The target is an HTH hxlR-type domain-containing protein from Pseudomonadota.

Target sequence: MPCAADRLLRKLWGQWKTHVIYVLGEQQACRFGVLRRRIAGISPKVLTTRLRELEADGLVWREQENSIPPKVTYGLTKAGRAVHAVLKDIEQIDL

Starting antibody Fv, numbered sequentially along each chain: VH: EVQLVQSGAEVKKPGASVKVSCKASGYTFTSNNWYWVRQAPGQGLEWIGEILVPLGIRNFNEKFKSRATLTVDTSTSTAYLELSSLRSEDTAVYYCARDPVMRYWGQGTLVTVSS VL: DIQMTQSPSSLSASVGDRVTITCKASQNVKNYLAWFQQKPGKAPKGLIYSATNLRSGVPSRFSGSGSGTDFTLTISSLQPEDFATYYCQQSYRDPDTFGQGTKVEIK

Backbone model:
């Protein structure tokens, strides 16, 4: 049982992907700059790449406003919220 | 600009099936999730279900689960809702919608079920 | 299923009026609450997501507030183009459910 949970956790850990999902689950919808500040050590390029991957996987949505500077907001889809709930449950497991 | 264009109106007899299409265009870096909602005449909106294409996940309102089939052709960016064993109470406008949070909606497809 | 109850069912107001529509969920939906505008013969149009976030391109006279079970859509200064039916929607638990709608008529 504990070994199975560790294997699942490792499969869910893409570099920075689980961090992004966690922040968006807690913040609901947030701007790129907020995500970057909440994820210590992530570069803008890496964050952009991870967000594109999560969007392609159907876990994250993206909305852009036409403003100067442009404002881009990210949030979890319903599938992303399901993954976030699993991550929260994993966090509660005392191993 | 994102557009969702649905197939035309349909008239069906009870017991038949209908297949509604929804083609997306202008979609480059948004999620590949599709949502289906219907609205019976003079009534509110009712969620039918969803398909999350990259994950292969389909979720349904239990009311429709035994009769509804959701598919997507990714090469044409077209989603399909098939509803079988139609009844008169299935008369409604059927909508597709997409992220973020049902921001984009098709124009609707009227399905009329009558004897 | 989570029931969404809107109030009032309909209202009439003048251009320039402040209009308030409420939505009550039968269970806590946190902030997974959206507001939609629908004009006759048209698809719904999203206004507000996550209870308070105004969608891009929606006029700033629209605002949303609340969390948990009690939510409000406000139009600060009603305009002629705001004649429509407004729906709230929860997406916290499947199935998604919508309020019964509030019809806004402009004199």

Every structure here is computed, and each statement about binding comes from assessing a modelled interface rather than from measurement.

## Step 1: H:P54A

H:P54A, in CDR-H2, is predicted to strengthen binding. (H: and L: mark the antibody's heavy and light chains; unprefixed residues are the target's.) The proline rests against A56 and D57 at the end of a helix, whereas alanine meets G58 in the following loop. H:F29 gains contact with E55 and A56, and H:L52 with K78, although CDR-H3 loses some packing against E63. Removing the rigid ring may let the loops settle more closely. This design becomes the incumbent, the best so far and the basis for further edits.

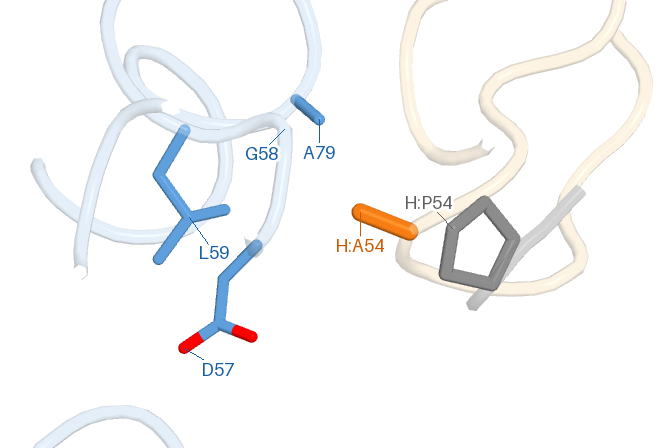
H:P54A near D57, G58, L59 and A79, with the old binder laid onto the new pose, the old side chain gray, the new one orange and target residues blue. These views use one predicted model apiece and draw its polar contacts as dashes; a bond that most other predictions lack is treated as absent in the text.

## Step 2: H:S31N and L:N53L

Together, H:S31N in CDR-H1 and L:N53L in CDR-L2 are expected to enhance affinity. The serine only grazes the target, while the longer asparagine hydrogen-bonds to the A56 backbone and lies against D57. An amide suits a helix end, where carbonyls often lack partners. L:53 stays peripheral with either side chain. The new bond at H:31 is a plausible explanation, but neither edit is tested alone. Both are kept.

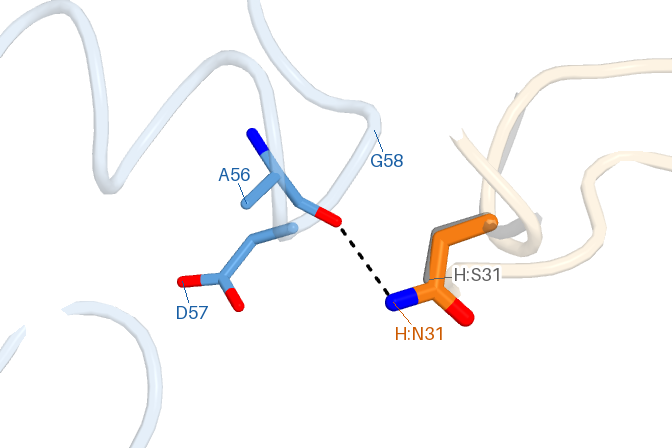
H:S31N beside A56, D57 and G58.

## Step 3: H:A54E and L:R55V

The pairing of H:A54E with L:R55V, in CDR-L2, is predicted to weaken binding greatly. Glutamate trades the G58 contact for a backbone hydrogen bond involving K11 and a position against D57, another acid. Valine gives up the arginine's salt bridge to E63 and finds no steady partner. The pose shifts, and H:N31 loses its bond to A56. Either unfavorable charge near D57 or lost charge near E63 could be responsible. The incumbent stands.

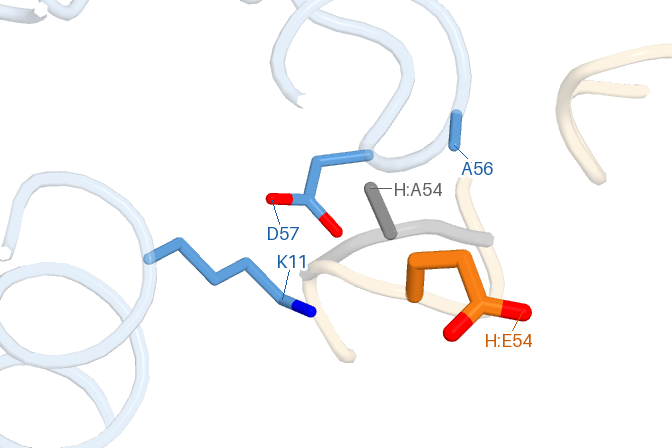
H:A54E with K11, A56 and D57, the old binder laid onto the new pose.

## Step 4: H:F29N and H:N33D

Two CDR-H1 edits, H:F29N and H:N33D, are predicted to strengthen binding. Where phenylalanine leans on E55 and A56, asparagine hydrogen-bonds to the E55 backbone and still touches A56. H:33 goes from glancing contact to hydrogen bonds with the backbone of K78 and A79. These residues lie at the start of a helix, where exposed NH groups generally welcome a carboxylate. H:L55 also reaches V83. The pair shares the credit and passes into the new incumbent.

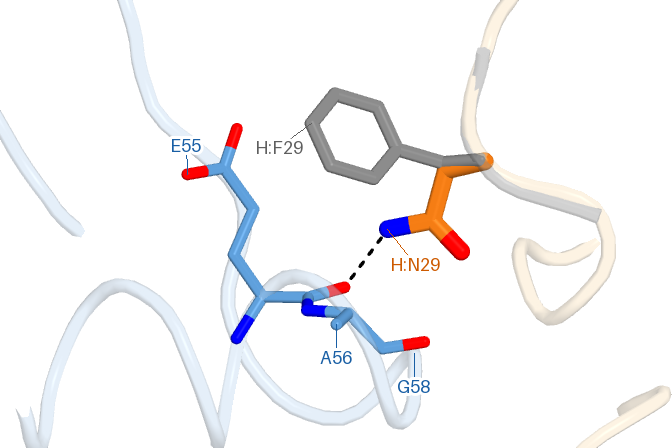
H:F29N alongside E55, A56 and G58.

## Step 5: H:G56R

Predicted binding is essentially unchanged by H:G56R in CDR-H2. Glycine has no lasting contact, while arginine reaches R7 and so brings two positive charges together. Repulsion may cancel whatever the added surface offers. The edit is not retained.

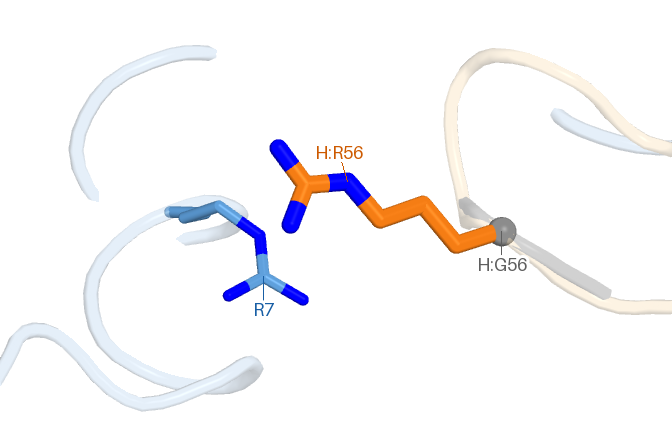
H:G56R and the target's R7.

## Step 6: L:Y32F

L:Y32F, in CDR-L1, leaves the expected affinity about the same. Phenylalanine keeps the tyrosine's contacts with Q28 and R81 and also touches Q27. The hydroxyl thus appears dispensable when the ring remains to lie against these long polar side chains. The incumbent keeps tyrosine.

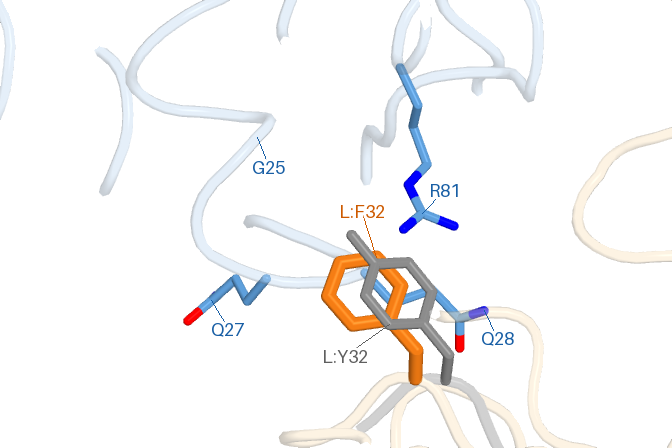
L:Y32F among G25, Q27, Q28 and R81.

## Step 7: L:N31K

With L:N31K, also in CDR-L1, no appreciable change in binding is predicted. Both residues hydrogen-bond to Q28 through their backbone, an interaction that a different side chain need not disturb. Asparagine stays.

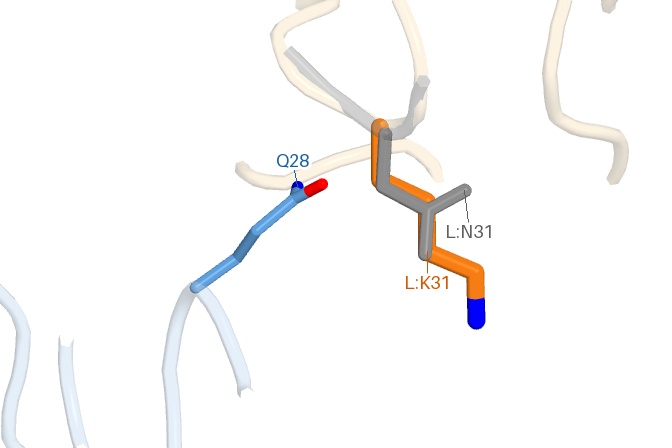
L:N31K next to Q28.

## Step 8: H:L55V

Shortening a CDR-H2 side chain with H:L55V is expected to have little effect on affinity. Leucine covers A79 and V83 on a target helix, whereas valine reaches only A79. The extra hydrophobic contact seems to contribute little, and the incumbent is unchanged.

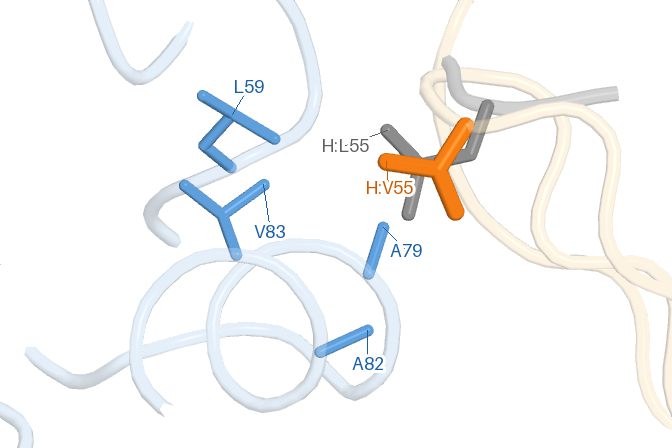
H:L55V near L59, A79, A82 and V83.

## Step 9: H:G56R and L:S91D

Combining H:G56R with L:S91D, in CDR-L3, is predicted neither to strengthen nor to weaken binding. The arginine again lies against R7. Aspartate preserves the serine's backbone hydrogen bond with R81, adds a salt bridge to it and touches K78. Since H:G56R is neutral alone, the new ion pair apparently brings little net benefit, perhaps because stripping water from the charges costs as much as pairing them returns. Neither edit is kept.

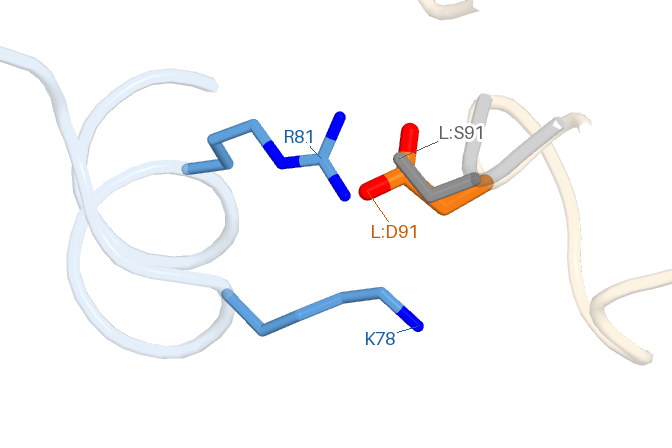
L:S91D with K78 and R81.

## Step 10: H:L52Q and L:Y32K

H:L52Q, in CDR-H2, and L:Y32K are together expected to reduce affinity. Glutamine meets K78 and A79 as leucine does, but places a polar group against largely nonpolar atoms, and H:D33 loses its bond to A79. Lysine hydrogen-bonds to Q28, yet replaces the ring beside R81 with a like charge. Either change could account for the decline, and both are dropped.

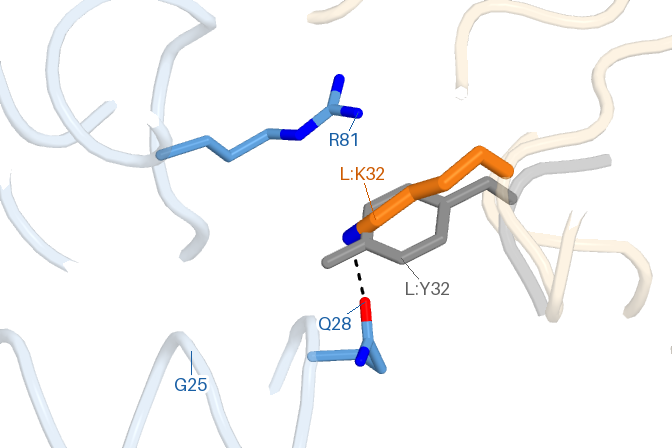
L:Y32K beside G25, Q28 and R81.

## Step 11: L:Y32F and L:R55K

Predicted affinity holds steady under L:Y32F and L:R55K. Phenylalanine behaves as in step 6. Lysine only brushes E63, losing the arginine's salt bridge, while H:R103 gains packing against that glutamate. The bridge from L:55 is therefore apparently not essential; a nearby positive charge, helped by H:R103, may suffice. The incumbent remains.

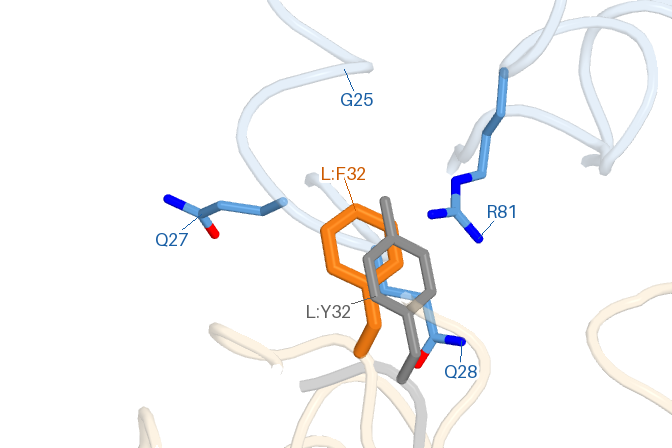
L:Y32F with G25, Q27, Q28 and R81.

## Step 12: L:Y32I and L:Y49T

Replacing two tyrosines through L:Y32I and the framework edit L:Y49T is predicted to weaken binding. Isoleucine keeps R81 but loses Q28. Threonine has no steady contact where the tyrosine lies on the strand residues W61 and E63. Although L:L53 now meets W61 and T73, H:D33 loses its bonds to K78 and A79. The rings may help seat the whole Fv, though their roles cannot be separated here. Both tyrosines stay.

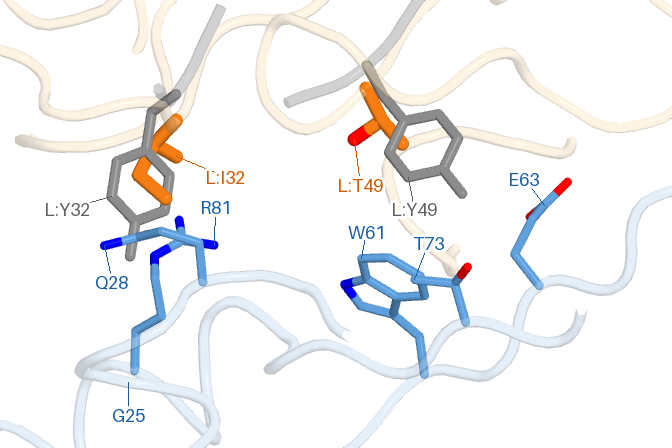
L:Y32I and L:Y49T with G25, Q28, W61, E63, T73 and R81.

## Step 13: H:N29W

H:N29W makes little difference to predicted binding. Tryptophan gives up the asparagine's contacts with A56 and the E55 backbone, and instead lies against E55 and hydrogen-bonds to it. The site evidently has room for a large ring, so relief of crowding is an unlikely explanation for step 4. Both side chains can donate a hydrogen bond, which may be why they are interchangeable. Asparagine is retained.

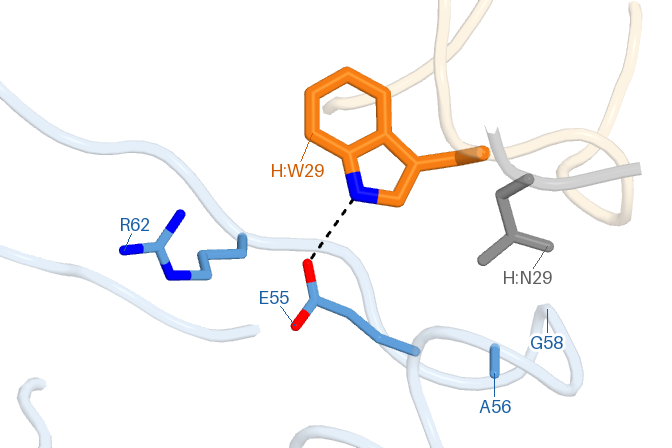
H:N29W near E55, A56, G58 and R62.

## Step 14: L:Y32L and L:R55Q

Affinity is expected to fall sharply with L:Y32L and L:R55Q. Leucine, like isoleucine, touches R81 but not Q28, and neutral glutamine loses hold of E63. The pose shifts, L:Y49 and L:S56 lose their contacts with E63, and L:Y92 loses its backbone bond to R81. As in step 3, removing the positive charge at L:55 accompanies a large predicted loss, though a second edit again prevents firm attribution. The incumbent is unchanged.

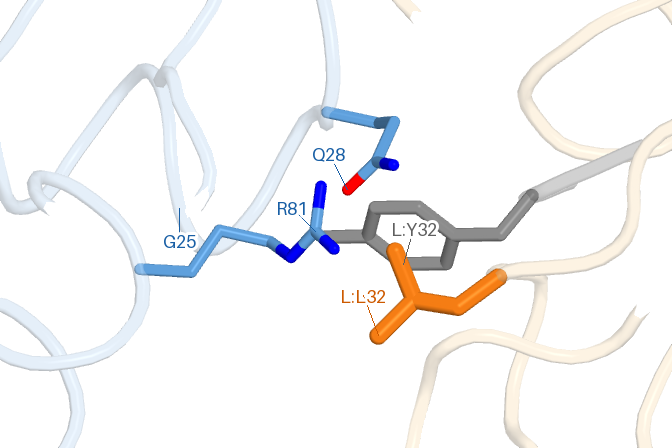
L:Y32L among G25, Q28 and R81.

## Step 15: L:N31G

L:N31G is predicted to leave binding much as it is. The backbone hydrogen bond to Q28 survives even without a side chain, supporting the reading of step 7 that this position works through its main chain. The edit is not adopted.

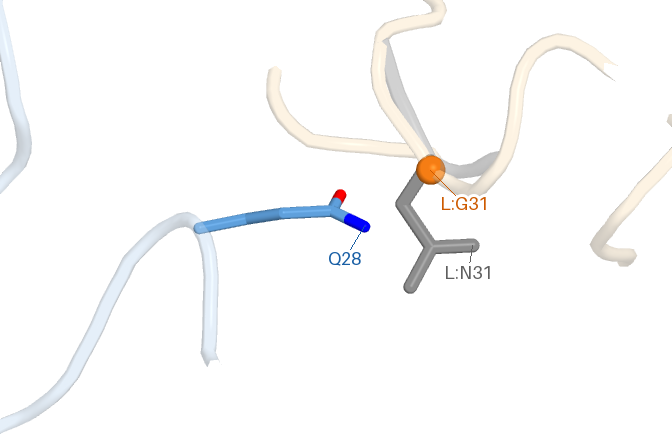
L:N31G next to Q28.

## The resulting design

The best design overall is the incumbent from step 4, carrying H:F29N, H:S31N, H:N33D, H:P54A and L:N53L. Its interface is modelled with confidence, and it is predicted to bind far more strongly than the starting antibody.

Its sequence: VH: EVQLVQSGAEVKKPGASVKVSCKASGYTNTNNDWYWVRQAPGQGLEWIGEILVALGIRNFNEKFKSRATLTVDTSTSTAYLELSSLRSEDTAVYYCARDPVMRYWGQGTLVTVSS VL: DIQMTQSPSSLSASVGDRVTITCKASQNVKNYLAWFQQKPGKAPKGLIYSATLLRSGVPSRFSGSGSGTDFTLTISSLQPEDFATYYCQQSYRDPDTFGQGTKVEIK

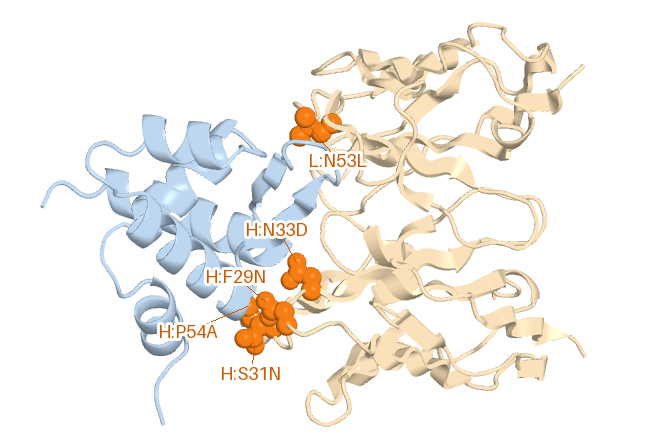
The whole final complex, with the target pale blue, the binder pale orange and the side chains that differ from the start as orange spheres.

## What the target wants

The predictions favor short polar side chains that meet exposed target backbone: asparagine at H:31 for A56, aspartate at H:33 for K78 and A79, and a hydrogen-bond donor at H:29 for E55. Alanine is preferred to proline at H:54, the only improvement traced to a single edit.

Around these, the modelled interface relies on complementary charge and nonpolar packing. H:E50, L:D94 and L:D96 pair with K78, while H:P100 and H:V101 cover W61, although none of these is varied. Paired edits suggest keeping a positive residue at L:55, near H:R103 and E63, an aromatic ring at L:32 against Q28 and R81, tyrosine at L:49 over W61, and leucine at H:52.

L:31 tolerates very different side chains, and added contacts with R7 or R81 bring no predicted gain. The combinations to avoid are those that neutralize L:55, strip the ring from L:32 or L:49, or put a like charge beside D57 or R81.